# Minibinder variants against a Kwoniella WSC domain-containing protein

The target is a WSC domain-containing protein from Kwoniella.

Target sequence: MLPLLLLSTALAAQAINLPRQDSEVSGGQPVYIACVLDTKIPSLTESVAVNVTSREECSSSCSTSWDLAFYRQDTSECYCSPSGDAPTPDEVVYATDDLGNCRSQDDASVEYLHSSYTLQTCKIPPITTPSSTSLSTSSIGCLGSCPNGTQSISVRPEYDGTTDKFQYECGCYDSPADQIEGQKTVCGFGINAIYSKV

Starting binder: MKKRYYSDGEIVRALMKAIQALGVDPIDAAEGKNVTPEQMQALYDVVAELSDEEDIEELFREFMVFIRNIGIRPAKRRR

The predicted pose of the binder on its target:
Amino acid sequence: MLPLLLLSTALAAQAINLPRQDSEVSGGQPVYIACVLDTKIPSLTESVAVNVTSREECSSSCSTSWDLAFYRQDTSECYCSPSGDAPTPDEVVYATDDLGNCRSQDDASVEYLHSSYTLQTCKIPPITTPSSTSLSTSSIGCLGSCPNGTQSISVRPEYDGTTDKFQYECGCYDSPADQIEGQKTVCGFGINAIYSKV
Amino acid sequence: MKKRYYSDGEIVRALMKAIQALGVDPIDAAEGKNVTPEQMQALYDVVAELSDEEDIEELFREFMVFIRNIGIRPAKRRR
């Protein structure tokens, strides 16, 4: 029997079939994760342009085969891309609200398409201390970083002046999002995006 | 064409580096304390250089508030 050689083939097959970090293979829904400058929209070498008339249509069109939807309202451009294109913390710019509308019409709204969480609000620090914290290079990483039973997740793109690094600060909460105290504001860099389990 | 070339995080990083180069405390700088007018002008010039916004004075105030809230956690930082 050649199980070790077939093991590497089987591992590749299992990797293809493994669920996403944040969502079930057959489940999840679109969730806003960032606004970005238009220069951060993925190139057509790794993304797919789709004709749509709304962000909702962009996300529904992308969700069957892709992990991310980039929607630019001023041109109605929609780009579907893999999760590796998720905005880095330094690429996040201000929205105009906590509903995922970008401040500039040139900016693209970015949704992760297979989340078990939905955006509830955005709040400036300080907010209620989470049960646990971690750091991630992507907001998708934050959304998948919390143990089962988590009710709410906070995600804050930030800059650490000591290390000269950008990072997402992730917070896991055992309580619903409406119990997380803080001043409501628009989403963006340095702001806690607060997500609740669907 | 485009109004903004630099993201908000990139402007915050540039401000934090300028604050560090000036040798001032970031919270003091954000509050306008223990900084000379020349030092404040140097920080303002960072925002003005990196932004194409019409109201640089308001934008600068917004970024100084960000420096206070984002770059330094008040509960962990004591003077």
């Amino acid at each position: 029997m050649l199980p070790l050689l077939l093991l590497s083939t089987a591992l590749a097959a299992q990797a293809i079939n493994l669920p996403r970090q944040d969502s079930e293979v057959s489940g999840g829904q679109p969730v806003y994760i960032a606004c970005v400058l238009d220069t951060k929209i993925p190139s057509l070498t790794e993304s797919v342009a789709v004709n749509v008339t709304s962000r909702e249509e962009c996300s529904s069109s992308c969700s069957t085969s892709w992990d991310l939807a980039f929607y630019r309202q001023d041109t109605s451009e929609c780009y579907c891309s893999p999760s590796g294109d998720a905005p880095t913390p330094d690429e996040v710019v201000y929205a105009t609200d906590d509903l995922g509308n970008c401040r500039s019409q040139d900016d693209a709204s970015v949704e992760y398409l297979h989340s078990s969480y939905t955006l509830q609000t955005c709040k400036i620090p300080p907010i209620t201390t989470p049960s646990s914290t971690s750091l991630s290079t992507s907001s998708i990483g934050c959304l998948g970083s919390c143990p089962n039973g988590t009710q709410s997740i906070s995600v804050r793109p930030e800059y650490d002046g000591t290390t000269d690094k950008f990072q997402y600060e992730c917070g896991c909460y055992d309580s619903p999002a409406d119990q997380i105290e803080g001043q409501k504001t628009v989403c963006g860099f340095g702001i806690n995006a607060i997500y609740s389990k669907v | 064409m485009k109004k903004r070339y630099y993201s908000d995080g990139e402007i915050v990083r540039a401000l934090m580096k300028a604050i560090q180069a000036l040798g001032v405390d970031p919270i003091d700088a954000a509050e306008g304390k223990n900084v000379t007018p020349e030092q404040m002008q140097a920080l303002y010039d960072v925002v003005a250089e990196l932004s194409d916004e019409e109201d640089i004075e308001e934008l600068f105030r917004e970024f100084m508030v960000f420096i206070r809230n984002i770059g330094i956690r008040p509960a962990k930082r004591r003077r």

Every structure here, like every gain, loss or neutral effect, is a computational estimate rather than a measurement.

## Round 1

Q: How does the binder swap G9K, in helix 1, compare with the starting design?

A: It ranks far worse, so the start remains the reference, the best design so far. G9 lightly grazes target D90, F166 and F189, whereas the lysine variant cannot be placed reliably. There is probably no room for a long side chain.

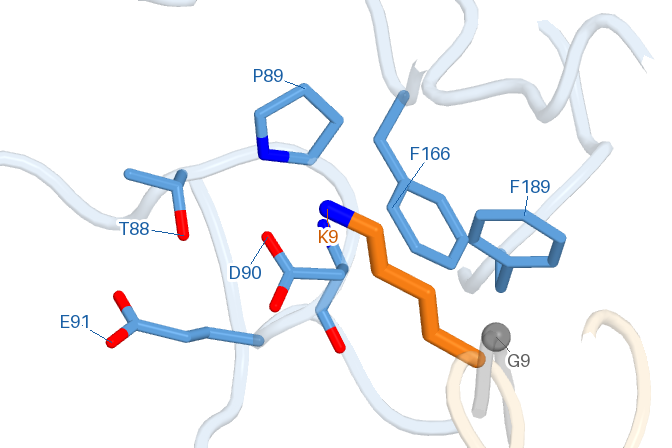
G9K laid onto the earlier pose, with the old residue gray, the new one orange and target T88, P89, D90, E91, F166 and F189 blue. Only one of the repeated predictions is pictured each time, with dashes for its possible hydrogen bonds; a bond that most other predictions lack is treated as absent in the text.

## Round 2

Q: What does G71S do in the binder's helix 4?

A: Predicted binding is essentially unchanged, and the reference stands. Neither glycine nor serine keeps in contact with the target, so the added hydroxyl has no evident partner there.

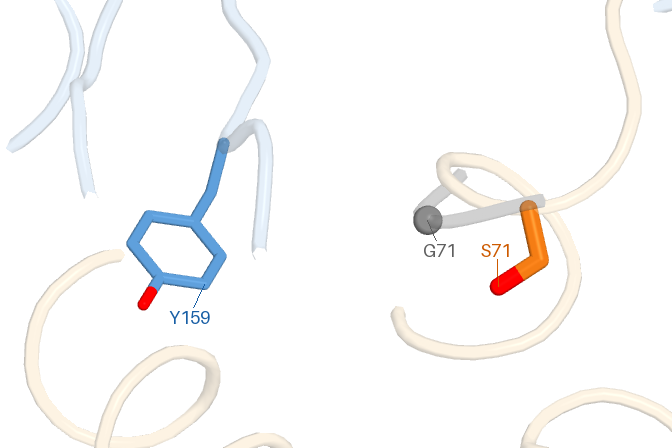
G71S, shown with target Y159.

## Round 3

Q: How does Y5I, in the loop before helix 1, fare?

A: It is predicted to be tolerated, but is not kept. The aromatic tyrosine and the branched isoleucine both only brush target L37, suggesting that the ring contributes little.

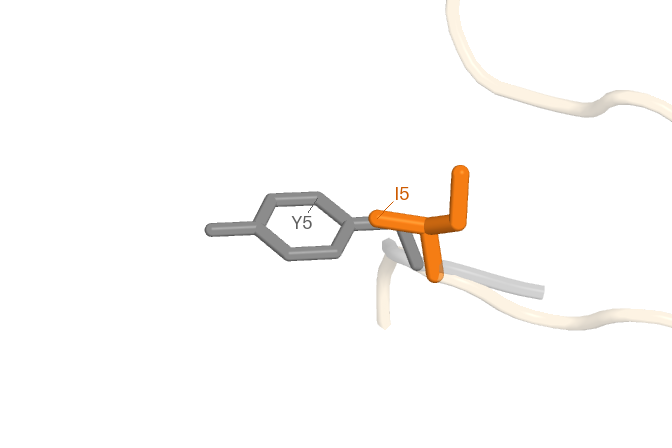
Y5I, with no target residue close enough to draw.

## Round 4

Q: What follows from P74E in helix 4?

A: The variant ranks better and becomes the reference. Proline had no lasting target contact, while glutamate hydrogen-bonds to the backbone of target G161, despite the nearby negative charge of target D160. Binder I70 also settles against target Y159, and binder R73 bonds to that residue's backbone. These additions plausibly outweigh the repulsion.

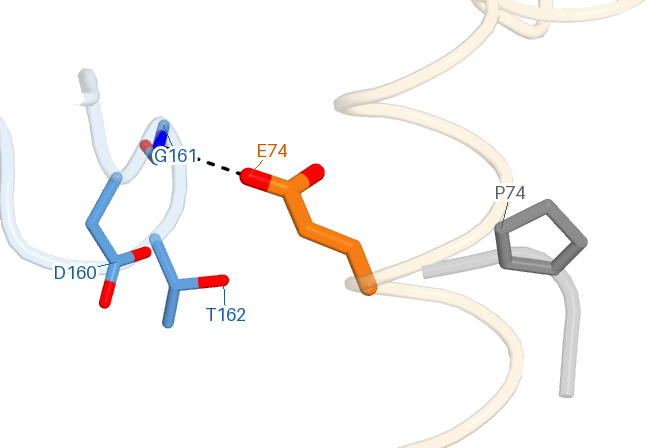
P74E near target D160, G161 and T162, with the old binder laid onto the new pose.

## Round 5

Q: With E74 in place, what is the effect of R13L in helix 1?

A: Predicted binding is sharply reduced, and R13 stays. Leucine rests against target Y159 and F166 as arginine did, but cannot form its salt bridge to target D164. Losing that charge pair may explain the drop, which comes even though binder F66 gains contact with target F189.

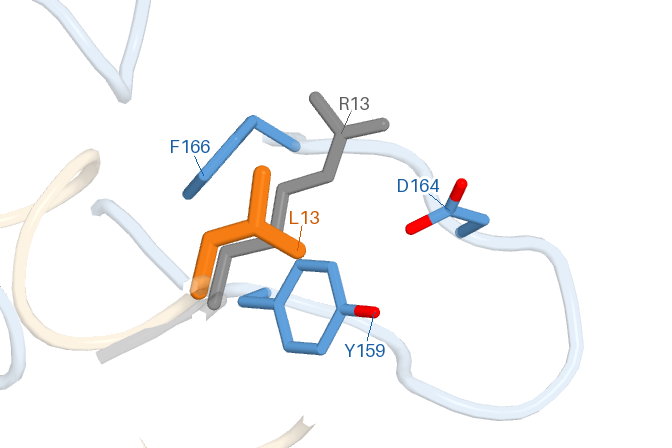
R13L among target Y159, D164 and F166.

## Round 6

Q: What happens when Y5E puts an acid in the binder's opening loop?

A: It ranks about level with the reference, which is retained. Glutamate skims target L37 just as tyrosine does, again suggesting a peripheral position.

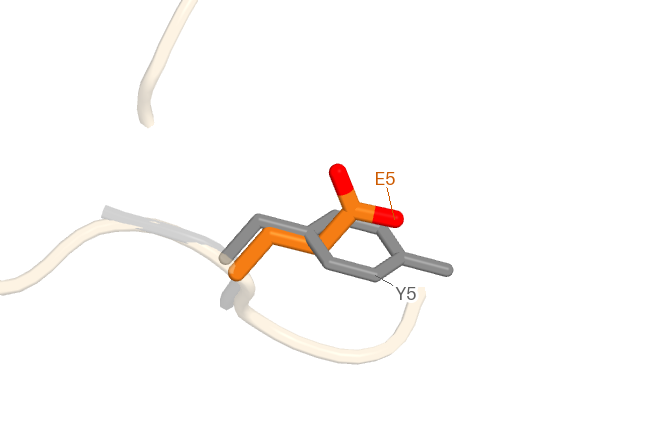
Y5E, with no target residue within drawing range.

## Round 7

Q: How does Q20E in helix 1 compare?

A: The swap is predicted to be tolerated and is not carried forward. Glutamine's amide can donate a hydrogen bond to the backbone of target G161, and glutamate loses this contact. That bond appears dispensable.

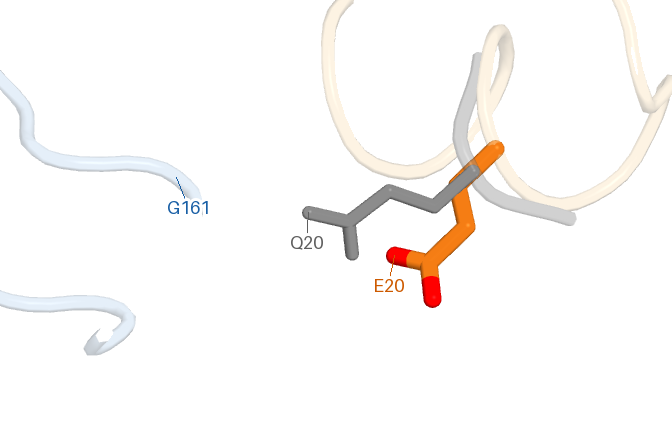
Q20E, shown with target G161.

## Round 8

Q: What does D8I do at the start of helix 1?

A: It is predicted to be severely damaging, so D8 remains. Aspartate lies against target Y94 and hydrogen-bonds to its backbone; with isoleucine, no dependable binding arrangement emerges. A hydrocarbon side chain cannot make that bond, a likely cause of the loss.

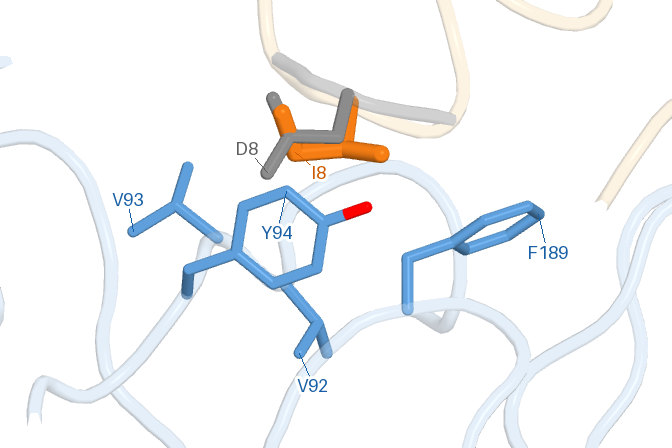
D8I beside target V92, V93, Y94 and F189.

## Round 9

Q: How does G9Q, which adds an uncharged polar side chain, rank?

A: Far worse, leaving the reference as it is. Glycine sits just within reach of target V92, F166 and F189, and the glutamine variant has no trustworthy placement. Since glutamine is neutral, size looks a likelier obstacle than charge.

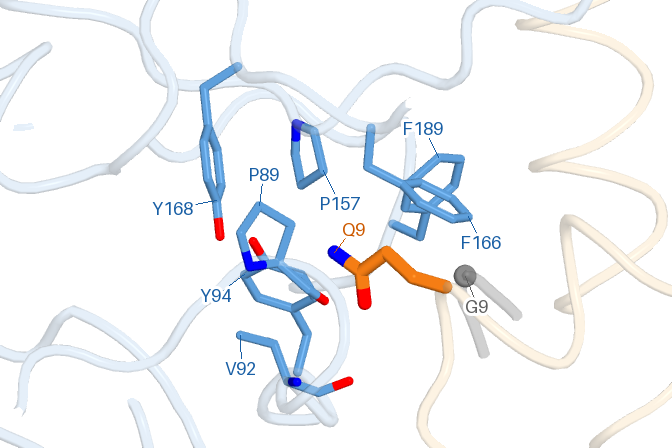
G9Q with target P89, V92, Y94, P157, F166, Y168 and F189.

## Round 10

Q: What comes of pairing M16Y in helix 1 with F63Y in helix 4?

A: Predicted binding is improved, and both swaps enter the reference. Binder Y16 keeps methionine's contact with target Y159 and also reaches target G161. Binder Y63 brushes target Y94, where phenylalanine had no consistent contact. Elsewhere, binder F66 meets target F189, while binder E74 loses its bond to target G161. Broader aromatic packing may be responsible, but neither swap can be credited alone.

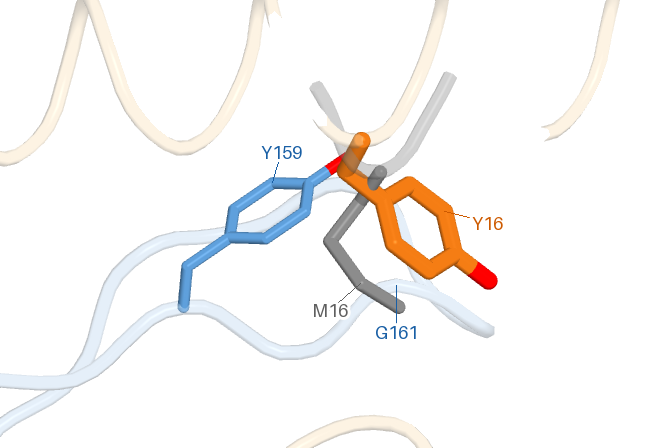
M16Y beside target Y159 and G161.

## Round 11

Q: What is the effect of R77N in helix 4?

A: The ranking hardly moves, and R77 is retained. Arginine forms a salt bridge with target D160 and a hydrogen bond with target T162, both of which the shorter asparagine gives up. The contacts do not explain why this costs so little.

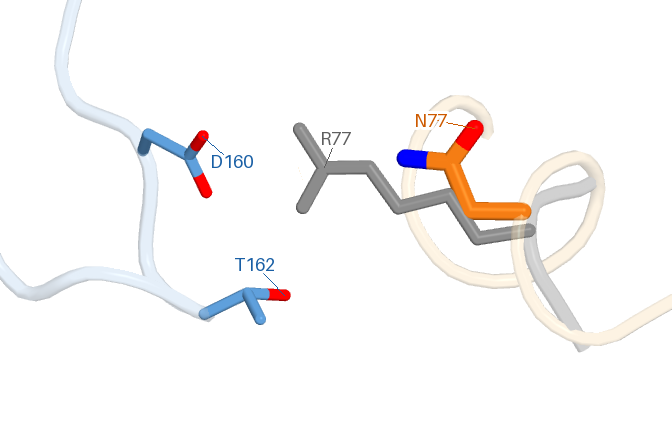
R77N, shown with target D160 and T162.

## Round 12

Q: How does G9F, placing a ring near the target's phenylalanines, fare?

A: It is predicted to diminish binding greatly and is discarded. Glycine's slight contacts with target V92, F166 and F189 give way to an uncertain placement. Charged, polar and aromatic replacements have fared alike, suggesting that helix 1 approaches too closely to fit them.

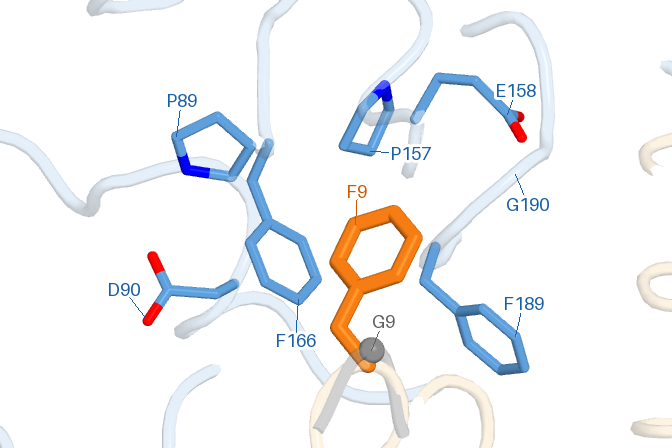
G9F with target P89, D90, P157, E158, F166, F189 and G190.

## Round 13

Q: What does adding a hydroxyl through F66Y do in helix 4?

A: Predicted binding is about unchanged, so the reference holds. Phenylalanine nestles against target Y94, F189, G190 and I191. Tyrosine keeps only F189 and G190 of these, but bonds to the backbone of target Y159. Binder D8 and Y63 gain packing with target V93 and Y94, respectively, so gains and losses may cancel.

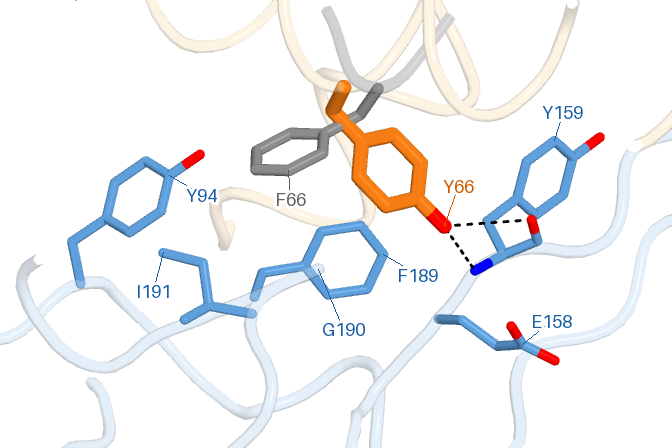
F66Y among target Y94, E158, Y159, F189, G190 and I191.

## Round 14

Q: How does D8L in helix 1 compare with the reference?

A: It ranks far worse and is dropped. Leucine lies against target V93, Y94 and F189 but lacks aspartate's bond to the Y94 backbone. Binder K3 and R4 also lose their respective contacts with target D38 and L37. New hydrogen bonds, from binder E62 to target Y94 and binder E74 to target G161 and T162, do not compensate. Hydrophobic contact seems a poor substitute for aspartate's polar anchor.

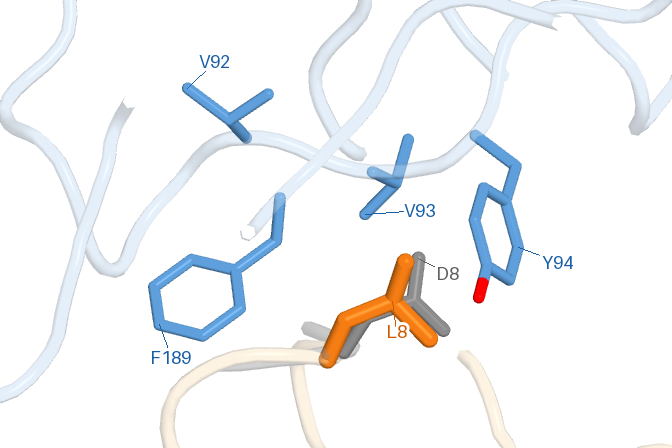
D8L beside target V92, V93, Y94 and F189.

## Round 15

Q: What happens when F66Q exchanges the binder's ring for an amide?

A: The swap is predicted to be advantageous and joins the reference. Glutamine gives up target Y94 and I191, stays against target F189 and G190, and hydrogen-bonds to the F189 backbone. Binder Y63 now leans on target Y94, while binder K3 loses its salt bridge to target D38. Tyrosine also made a backbone bond without benefit, so glutamine's particular partner or slimmer shape may be what matters.

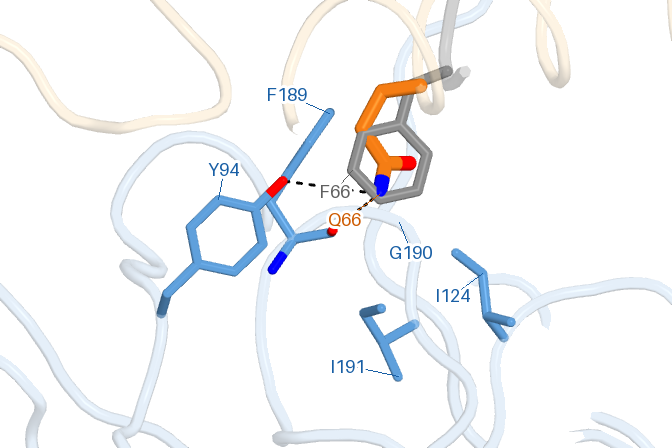
F66Q among target Y94, I124, F189, G190 and I191.

## Round 16

Q: How does R13L fare now that the binder carries Y16, Y63 and Q66?

A: This time it is predicted to be tolerated, though not adopted. Both side chains contact target Y159 and F166. Unlike in round 5, arginine has no salt bridge to target D164 to lose, which may be why the same swap has a different outcome.

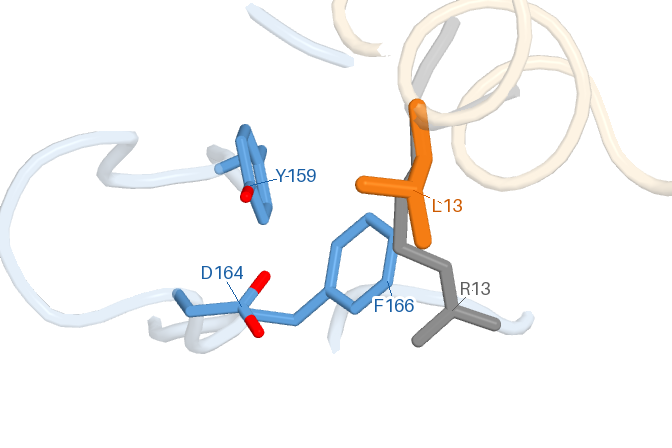
R13L, shown with target Y159, D164 and F166.

## Round 17

Q: What results from combining D8E and E10K in helix 1?

A: Predicted binding is reduced, and neither swap is kept. Binder E8 preserves aspartate's packing with target V93 and Y94 and its backbone bond to Y94. Binder K10 replaces repulsion from target D90 with packing and a salt bridge, but approaches positively charged target K40. Binder K3 regains its bridge to target D38. The longer acid or the new repulsion could be at fault; the contacts do not settle it.

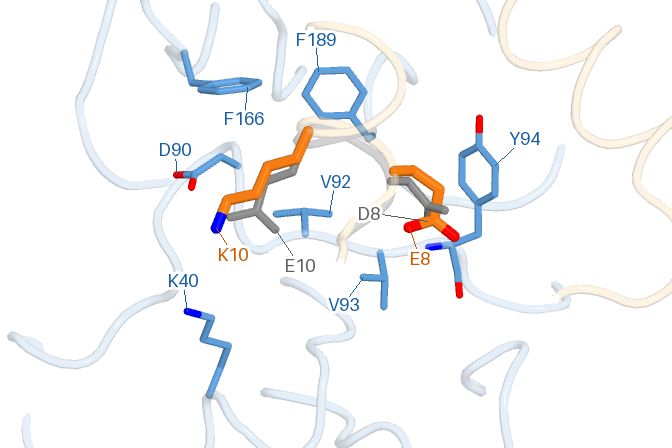
D8E and E10K with target K40, D90, V92, V93, Y94, F166 and F189.

## The final design and what the target favors

The best design comes from round 15, carries P74E, M16Y, F63Y and F66Q, and ranks far better than the start.

Final binder: MKKRYYSDGEIVRALYKAIQALGVDPIDAAEGKNVTPEQMQALYDVVAELSDEEDIEELFREYMVQIRNIGIREAKRRR

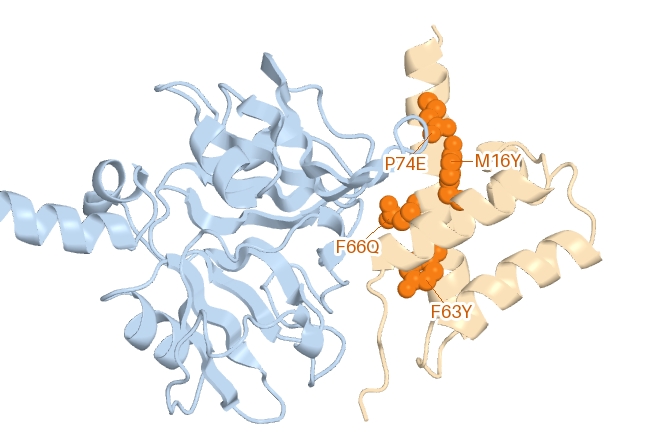
The final complex, with the target pale blue, the binder pale orange and side chains that differ from the start as orange spheres.

In the binder's helix 1, the predictions favor aspartate at position 8, bonded to the backbone of target Y94, and glycine at 9, close to target F166 and F189. Position 13 suits a side chain that covers target Y159 and F166, with arginine the safer choice because it can also pair with target D164. Tyrosines at binder positions 16 and 63, facing target Y159 and Y94, are favored as a pair.

In helix 4, the predictions favor polar side chains that reach the target's backbone: glutamine at 66 for F189, and glutamate at 74 for G161 and T162. Binder positions 5, 20, 71 and 77 tolerate the swaps tried. The changes to avoid are bulk at 9, hydrophobic residues at 8, and D8E combined with E10K.